The target is a DUF1918 domain-containing protein from Micrococcaceae, possibly one domain of a longer chain.

Target sequence: MNTTELPPATRKGSAVRSTADLSCGDHIEAVYGGAVAHRGQVIRIAPGRELFWITDCPGGTRRLLDLTEFDITHL

The binder is an antibody Fv with the starting sequence: VH: EVKLVESGGGLVQPGGSLRLSCATSGFTFSSYSMAWVRQPPGKALEWLAFIDDDSSGQTTDYSASVKGRFTISRDNSQSILYLQMNTLRAEDSATYYCARHDDELIILDYWGQGTLVTVSA VL: QVLMTQTPLSLPVSLGDQASISCRSSQSLLSRRGTNYIEWYLQKPGQSPKLLIYKGSERLSGVPDRFSGSGSGTDFTLKISRVEAEDLGVYYCFQIVVFPGTFGGGTKLEIK

Folding the sequences together gives this model.
């Protein structure tokens, strides 16, 4: 997946372990059971360490992700 | 104590405009997302609009029923939430509530008492 | 958008009865670990809505344990084990997992 704001090489592929690893504008991929479930750009980070919203690729729908439900990596 | 108080409701003709205000106190307003919800007399609640807190860039979302006609905004220096309502229609007649959005639990945890808007020729 | 369909629209009860209110969503609100991001609100006559249940089954602090939420996927239930007069009003289910937020049509709990 190509993005218009490709992350710096040192961040691409890095694991997201809590919302402290995220910033708004980050592009992420969420994997469940070895399959990609969601891709998108982070638009909102909830207080705490577990919840954030993305704009889904390619549709642009705002969707809540629970970080404890997925293996999430920076793209 | 968290308090939310809506004002600015009233009688307006179709095609007209109103601006609703929600005065807030008892919490750090700039750190919370906020929403507007309406309820026509005797009918169900309808979620209308949302605005993020400052750390999330104050992005907005709207229900299809009001998108393009209503604008949610906030003044963090005064701790006031606004709803600008343009091109009003009879079906916009309702009690309008503001609500605080708790982003961690994804809930509307505090609500105001509501302000009545009546759109009538 | 996610459609939330509540049944019944009106639920007449006697005090002390068990009450059961159903909500069906047009898409799954279930996370892969079984958490359901659905909420239940009560609006008492003449008042603003108040949150009762979040995440499908979690009671807000101060909500009596006679209220319980259950369900999964697209089918959810709010139960009141013994209805009291303070429980009367209109109950709404709600989701905002996928914007825009959407309420159910409401269920009026009233004394027959």
């Amino acid at each position: 997946m190509n993005t218009t704001e490709l992350p710096p090489a040192t961040r691409k592929g890095s694991a997201v372990r809590s919302t402290a690893d995220l910033s708004c504008g980050d592009h992420i991929e969420a994997v469940y059971g070895g399959a990609v479930a969601h891709r998108g750009q982070v638009i909102r980070i909830a207080p705490g360490r577990e919840l954030f919203w993305i704009t889904d690729c390619p549709g642009g729908t705002r969707r809540l992700l629970d970080l404890t439900e997925f293996d999430i990596t920076h793209l | 104590e968290v308090k939310l108080v809506e004002s600015g409701g009233g009688l307006v003709q179709p095609g007209g405009s109103l601006r609703l205000s929600c005065a807030t106190s008892g919490f750090t307003f700039s750190s919370y997302s906020m929403a507007w919800v309406r309820q026509p007399p005797g009918k169900a609640l309808e979620w209308l609009a949302f605005i993020d807190d400052d750390s999330s860039g104050q992005t907005t979302d709207y229900s299809a029923s009001v998108k393009g006609r209503f604008t949610i905004s906030r003044d963090n220096s005064q701790s006031i939430l606004y709803l600008q309502m343009n091109t009003l229609r009879a079906e916009d007649s309702a009690t309008y509530y503001c609500a605080r959005h708790d982003d961690e639990l994804i809930i509307l945890d505090y609500w105001g008492q509501g302000t009545l808007v009546t759109v009538s020729a | 958008q996610v459609l939330m369909t509540q049944t019944p629209l009106s639920l007449p009860v006697s005090l002390g009865d068990q009450a059961s209110i159903s909500c069906r969503s047009s898409q799954s609100l279930l996370s892969r670990r079984g958490t359901n991001y659905i909420e239940w609100y009560l609006q008492k006559p003449g008042q603003s809505p108040k949150l009762l249940i979040y995440k499908g089954s979690e009671r807000l602090s101060g909500v009596p344990d006679r209220f319980s939420g259950s369900g999964s996927g697209t089918d959810f239930t709010l139960k009141i084990s013994r209805v009291e007069a303070e429980d009367l009003g209109v109950y709404y289910c709600f989701q905002i997992v996928v914007f825009p937020g959407t309420f159910g049509g409401g269920t009026k709990l009233e004394i027959k």

The site lies mainly on strands bearing the target's Arg44, Leu51, Trp53, Arg62, Arg63, Leu64 and Asp66, with helical Thr68 and Glu69 nearby. Binder residues are prefixed H: (heavy) or L: (light) and numbered sequentially along each chain; unprefixed residues are the target's. All structures and effects here come from a prediction model, and no binding was measured. Each variant is built on and compared with the incumbent, the best design so far.

The first variant is H:Asp103Leu/H:Ile106Phe, in CDR-H3. The aspartate forms a salt bridge with Arg44, and the isoleucine rests against Leu51, Trp53 and Leu64. With these replacements, predicted binding goes down, and the model finds no reliable pose. Lost charge pairing or crowding by the ring could be responsible.

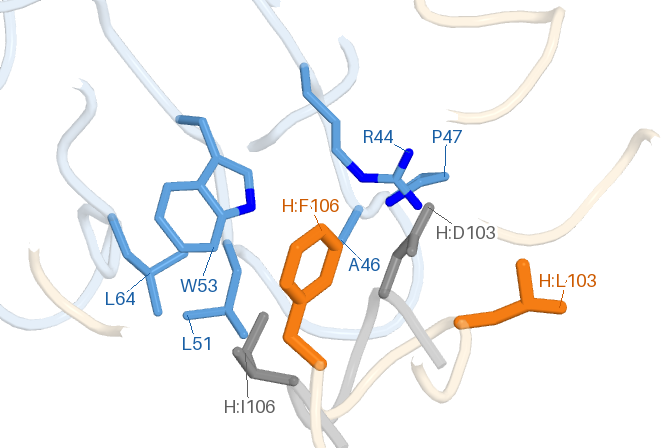
H:Asp103Leu/H:Ile106Phe near Arg44, Leu51, Trp53 and Leu64, with old side chains gray, new ones orange and target residues blue. These views use one predicted model apiece and draw its polar contacts as dashes; the description keeps to bonds found in a majority of the models.

H:Ser33Leu/L:Tyr37Phe removes two hydroxyls. The CDR-H1 serine hydrogen-bonds to Arg44, while the CDR-L1 tyrosine bonds to Asp66 and leans on Leu64. Modelled affinity slips, and the docking becomes uncertain. Neither new side chain can hydrogen-bond, which may explain the loss.

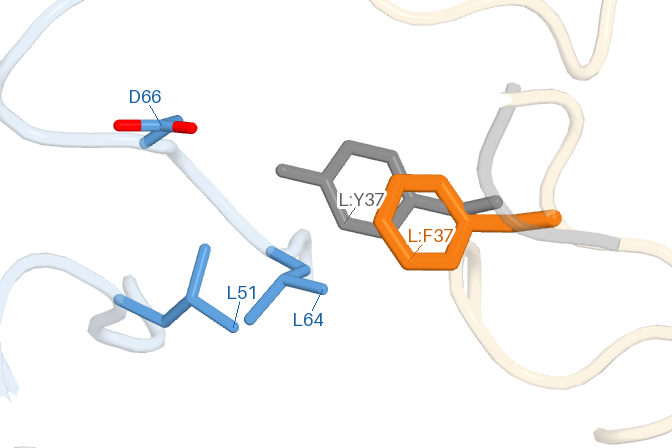
L:Tyr37Phe beside Leu51, Leu64 and Asp66.

In H:His101Leu/L:Val97Trp, the CDR-H3 histidine has no lasting target contact, whereas the CDR-L3 valine touches Leu64 and pairs with it backbone to backbone. The prediction flags a possible affinity loss, with no dependable pose. Tryptophan may be too bulky for such close pairing, though its effect is not isolated.

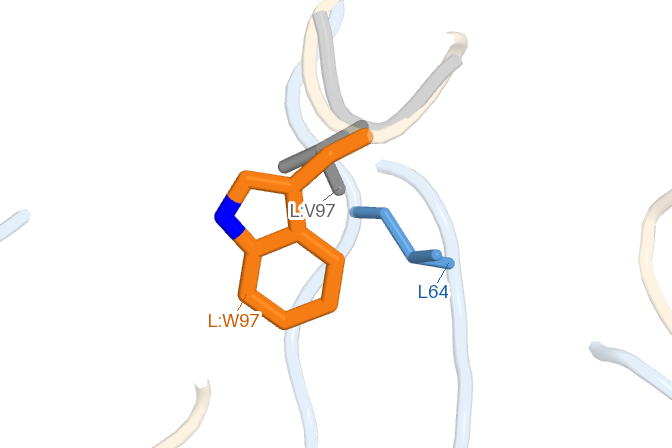
L:Val97Trp beside Leu64.

L:Arg32Gly removes a CDR-L1 side chain that lies against Tyr32 and Phe70, at a position whose backbone bonds to Glu69. The computed verdict is roughly neutral, so the starting design stays. Glycine only grazes Glu69, suggesting that the arginine's contacts add little on balance.

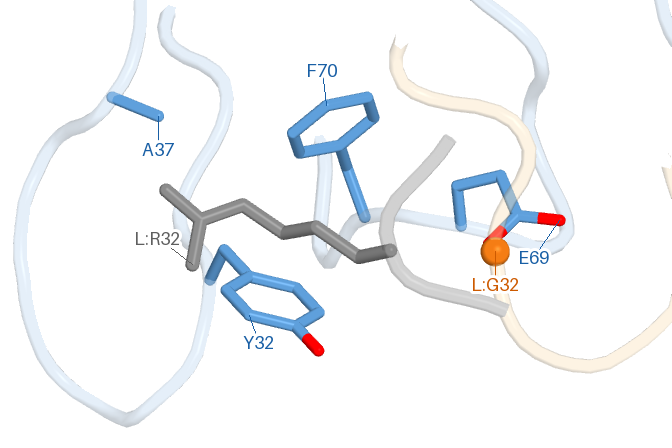
L:Arg32Gly with Tyr32, Glu69 and Phe70.

H:Ser56Gly replaces a CDR-H2 serine that rests on Arg44. Predicted binding improves, and this variant becomes the incumbent. The glycine makes no persistent contact, but the interface rearranges: H:Leu105 settles against Arg44 and Trp53, and H:Glu104 gains a backbone hydrogen bond to Trp53. H:Asp52 and H:Asp103 stop packing on Arg44, and the latter loses its salt bridge. Glycine's small size or flexibility may permit a better overall fit.

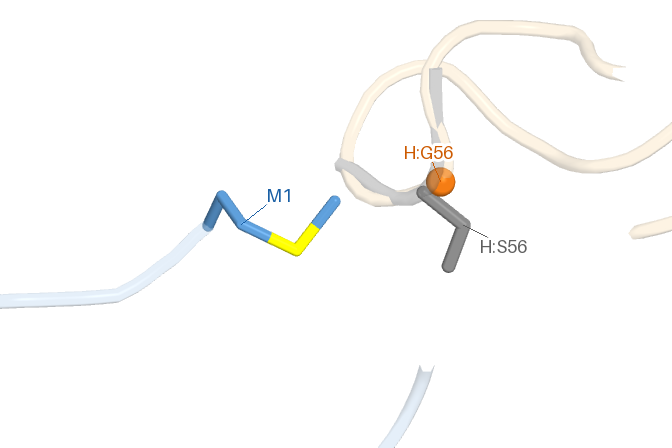
H:Ser56Gly with Met1, the old binder laid onto the new pose.

L:Leu60Phe/L:Val98Gln changes a CDR-L2 leucine with no regular contact and a CDR-L3 valine that brushes Thr61, Arg62 and Arg63. This variant is predicted to be impaired, and its placement is unclear. Such sparse contacts do not explain the loss.

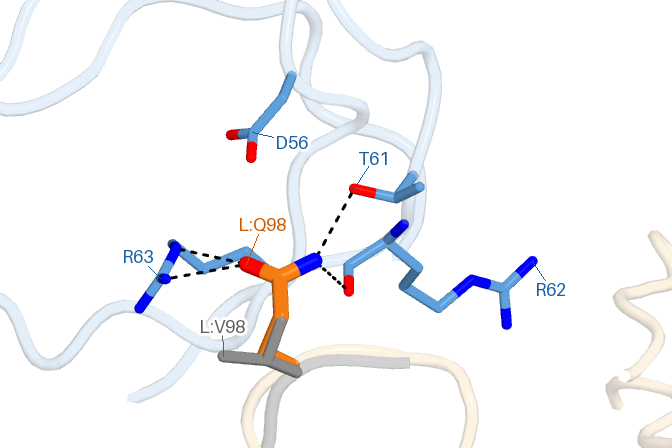
L:Val98Gln near Thr61, Arg62 and Arg63.

L:Tyr37Asn/L:Lys55Leu revisits the tyrosine, which now covers Leu51 and Leu64 while bonding to Asp66; the CDR-L2 lysine has no stable target partner. If both are replaced, expected binding goes down, without a trustworthy pose. Asparagine lacks the ring and phenylalanine lacked the hydroxyl, so both features may matter, although neither replacement was made alone.

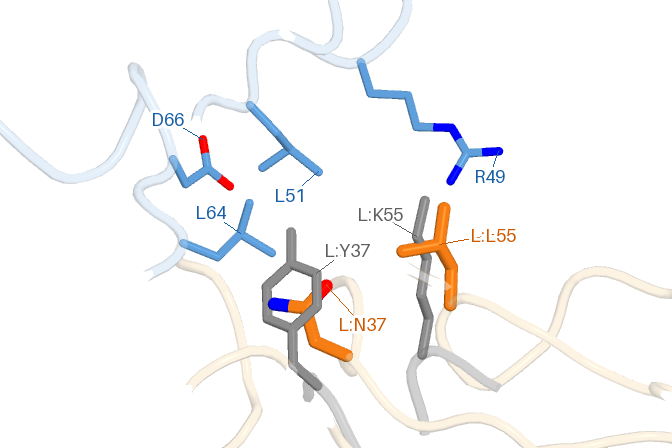
L:Tyr37Asn/L:Lys55Leu with Arg49, Leu51, Leu64 and Asp66.

In L:Arg32Gly/L:Val97Thr, the arginine contacts Tyr32 and hydrogen-bonds with Glu69, and the valine still pairs with Leu64. Modelled affinity climbs, and both replacements are carried forward. Glycine keeps a backbone bond to Glu69, and threonine, shaped much like valine, preserves both packing and backbone pairing with Leu64. The earlier neutral result for glycine hints that threonine helps, but the background has changed and the contacts show no clear cause.

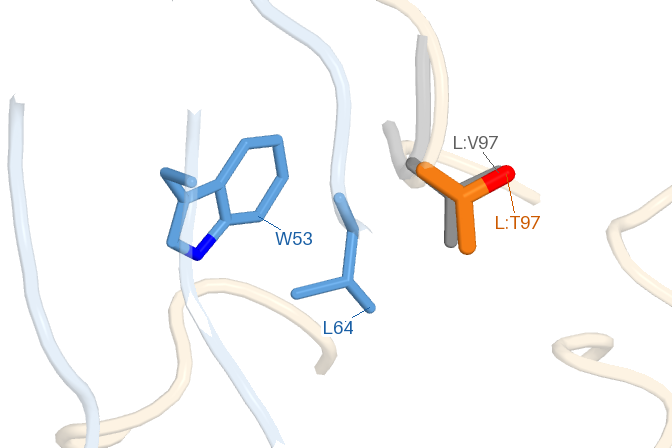
L:Val97Thr beside Trp53 and Leu64.

L:Arg33Lys/L:Val98Tyr alters a CDR-L1 arginine that hydrogen-bonds to the backbone of Thr68 and, through its own backbone, to Glu69. The valine rests on Arg63. The model flags a large affinity loss and cannot settle on a pose. Lysine keeps the charge without arginine's hydrogen-bonding geometry, and tyrosine adds considerable bulk; either could disturb the fit.

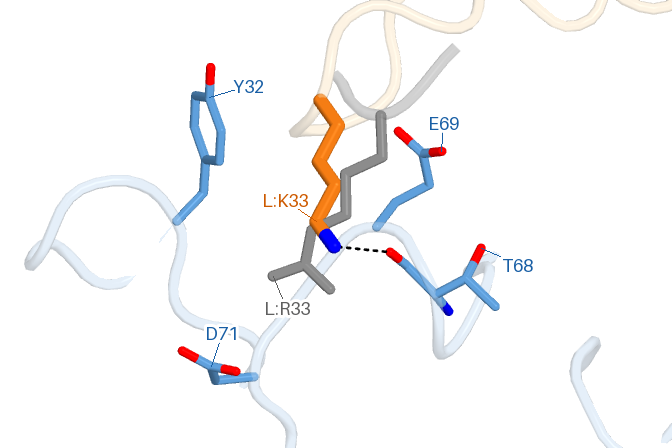
L:Arg33Lys near Thr68, Glu69 and Asp71.

L:Val98Gln is now made alone, replacing the valine that lies against Arg63. The computed verdict is a loss. Glutamine keeps that contact and even adds a hydrogen bond to Arg63. The new bond may not repay the cost of ordering and desolvating a flexible polar side chain.

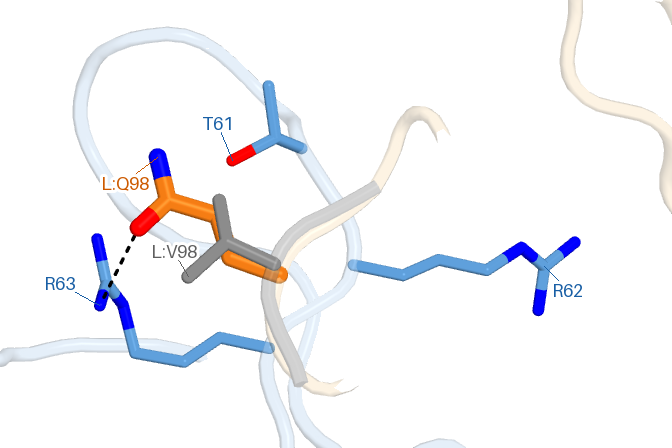
L:Val98Gln with Thr61, Arg62 and Arg63.

H:His101Phe/L:Ser31Arg replaces the histidine, still without a steady partner, and a CDR-L1 serine that skims Glu69. Predicted binding improves, giving a new incumbent. Phenylalanine meets Trp53, and arginine bonds to the backbone of Leu64, despite approaching the like-charged Arg63. H:Asp103 regains its bridge to Arg44, while H:Thr59 and H:Asp61 lose their bonds to Arg62, and H:Glu104 its bond to Trp53. Aromatic packing and the added hydrogen bond are both plausible contributors.

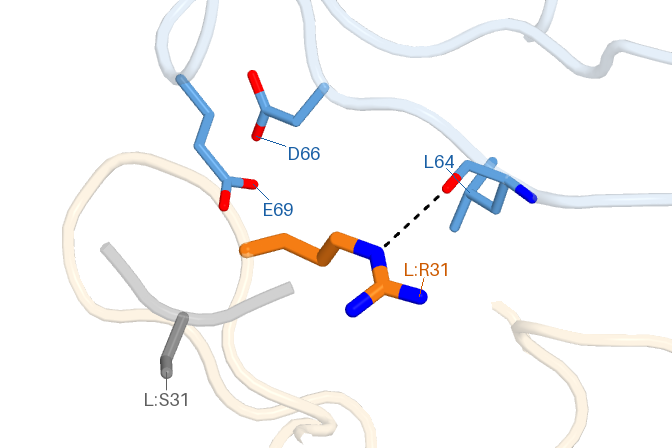
L:Ser31Arg near Leu64, Asp66 and Glu69.

L:Val98Gln returns on this background, where the valine again touches Arg63. The variant is predicted to be severely impaired. Glutamine bonds to Arg63 and reaches Thr61, L:Arg31 shifts away from Arg63 toward Asp66, and L:Thr97 stops packing on Leu64. The longer side chain may pull its neighbour out of a useful contact.

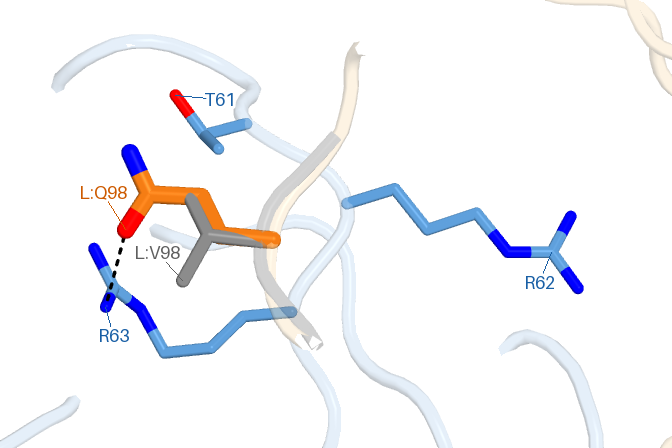
L:Val98Gln beside Thr61, Arg62 and Arg63.

In H:Ile106Thr/L:Gly32Asn, the isoleucine sits on Leu64, and the glycine lightly touches Asp66, Thr68 and Glu69. If both are changed, modelled binding goes down sharply, and no convincing pose remains. Threonine offers Leu64 less nonpolar surface, and asparagine may constrain the loop, although position 32 once accommodated arginine.

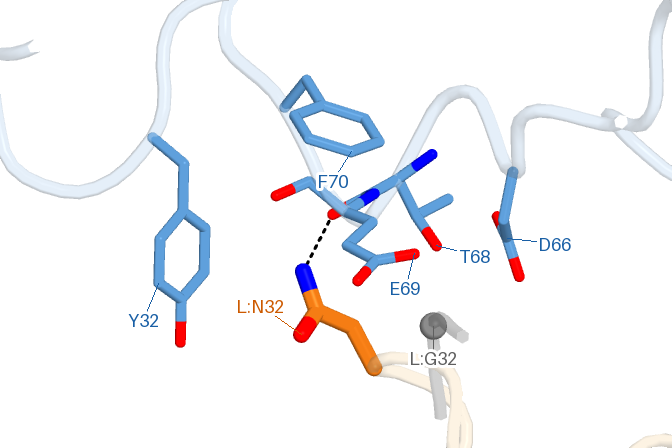
L:Gly32Asn among Asp66, Thr68, Glu69 and Phe70.

H:Asp52Ile/L:Arg31Pro replaces a CDR-H2 aspartate that bridges Arg44 and Arg62, together with the arginine bonded to the Leu64 backbone. Expected affinity falls steeply. Isoleucine packs against Arg44 and proline against Phe70. H:Thr60 and H:Asp61 engage Arg62 and H:Ile106 reaches Leu51, but H:Phe50 leaves Arg62, L:Arg33 loses a bridge to Glu50, and L:Thr97 no longer packs on Leu64. Proline cannot supply arginine's hydrogen bond and may reshape CDR-L1, though the isoleucine could also contribute.

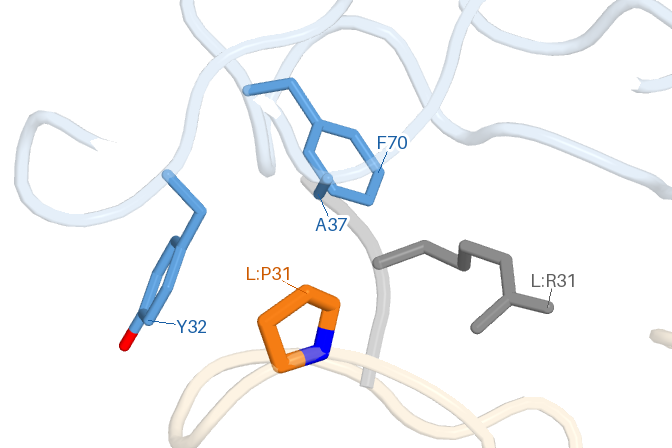
L:Arg31Pro near Tyr32, Ala37 and Phe70, the old binder laid onto the new pose.

H:Asp52Trp/H:Ser55Gly removes the same two salt bridges, along with a CDR-H2 serine that just reaches Arg44. The prediction flags a possible affinity gain, and the pair joins the incumbent. Tryptophan lies against Arg44 and Trp53, while glycine skims Cys24, Ile43 and Arg44. H:Thr60 and H:Asp61 take up Arg62, as H:Phe50 leaves it and L:Val98 leaves Arg63. The broad ring may compensate for the missing charge, perhaps with glycine making room, so the aspartate's bridges appear dispensable.

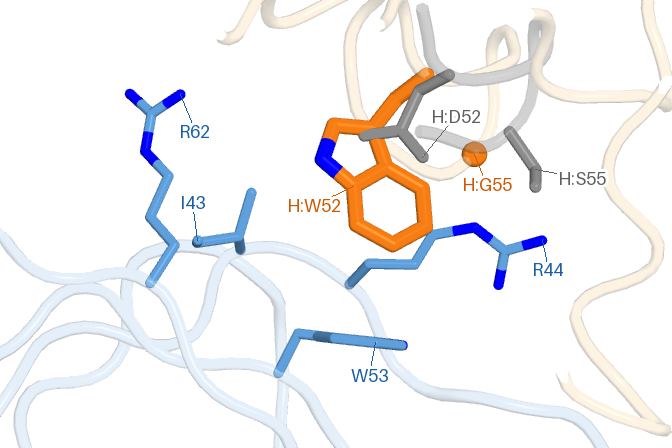
H:Asp52Trp/H:Ser55Gly with Ile43, Arg44, Trp53 and Arg62.

L:Ile96Phe/L:Phe99Glu lies in CDR-L3. The isoleucine has only slight contact with Trp53; the phenylalanine presses on Trp53 and Arg62 and pairs with the Arg62 backbone. The computed verdict is a large loss. The new ring at 96 reaches Trp53, while glutamate keeps the backbone pairing and bridges to Arg62. H:Thr59 also bonds to Arg62, but H:Asp61 loses its bridge. One salt bridge thus seems merely to displace another, at the cost of a well-placed ring.

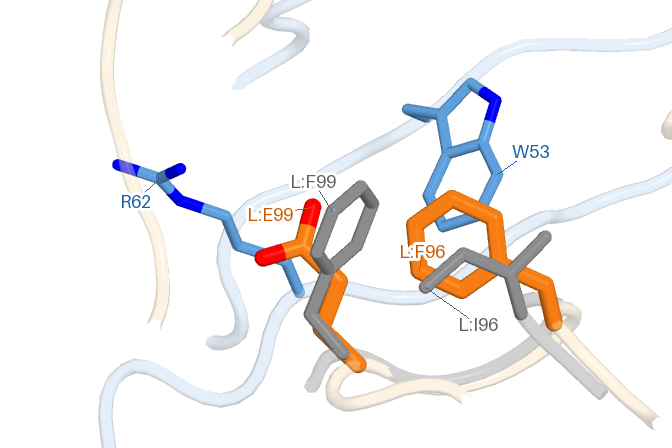
L:Ile96Phe/L:Phe99Glu with Trp53 and Arg62.

L:Phe99Asp changes only that phenylalanine, with its contacts to Trp53 and Arg62. Predicted binding worsens greatly, and the model gives no credible pose. This single replacement supports the inference that the position needs ring packing more than a charge complementary to Arg62.

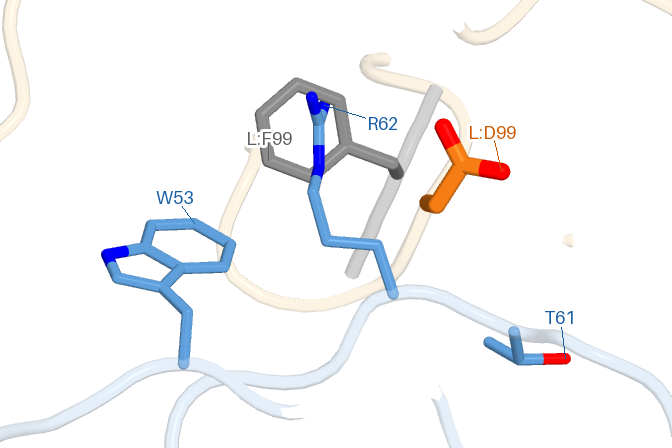
L:Phe99Asp near Trp53, Thr61 and Arg62.

The best design overall therefore carries H:Asp52Trp/H:Ser55Gly/H:Ser56Gly/H:His101Phe and L:Ser31Arg/L:Arg32Gly/L:Val97Thr. It is predicted to bind far better than the start, and its interface is modelled with confidence.

Final sequence: VH: EVKLVESGGGLVQPGGSLRLSCATSGFTFSSYSMAWVRQPPGKALEWLAFIWDDGGGQTTDYSASVKGRFTISRDNSQSILYLQMNTLRAEDSATYYCARFDDELIILDYWGQGTLVTVSA VL: QVLMTQTPLSLPVSLGDQASISCRSSQSLLRGRGTNYIEWYLQKPGQSPKLLIYKGSERLSGVPDRFSGSGSGTDFTLKISRVEAEDLGVYYCFQITVFPGTFGGGTKLEIK

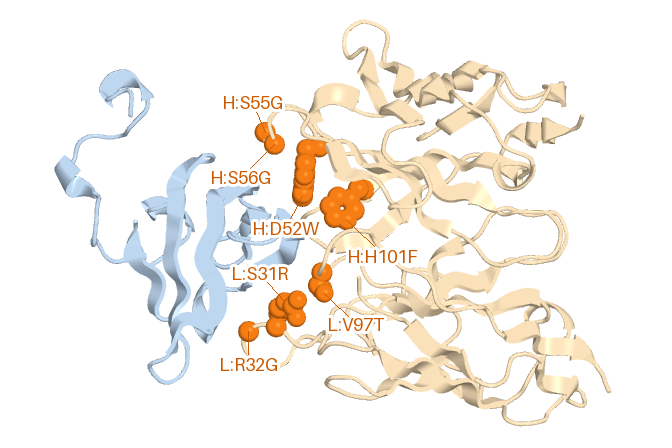
The whole final complex, target pale blue and binder pale orange, with side chains that differ from the start as orange spheres.

For this target, the predictions favor nonpolar cover over Trp53 and Leu64, supplied by aromatic H:Trp52 and L:Phe99 and aliphatic H:Ile106. They favor backbone pairing of L:Phe99 with Arg62 and of a small branched residue at L:97 with Leu64. Around this core, H:Asp53 and H:Asp103 provide acids for Arg44, and framework H:Thr60 and H:Asp61 hold Arg62. L:Arg31 bonds to the Leu64 backbone, and the backbone of L:Gly32 to Glu69. Glycine is favored at H:56, while H:Gly55 and H:Phe101 have support only as members of pairs.

The clearest replacements to avoid are an acid at L:99 and glutamine in place of L:Val98: an extra salt bridge or hydrogen bond is predicted to be a poor trade for snug packing. On the weaker evidence of paired replacements, the predictions also favor keeping L:Tyr37, L:Arg33 and H:Ile106, and avoiding proline at L:31 or a bulky ring at L:97.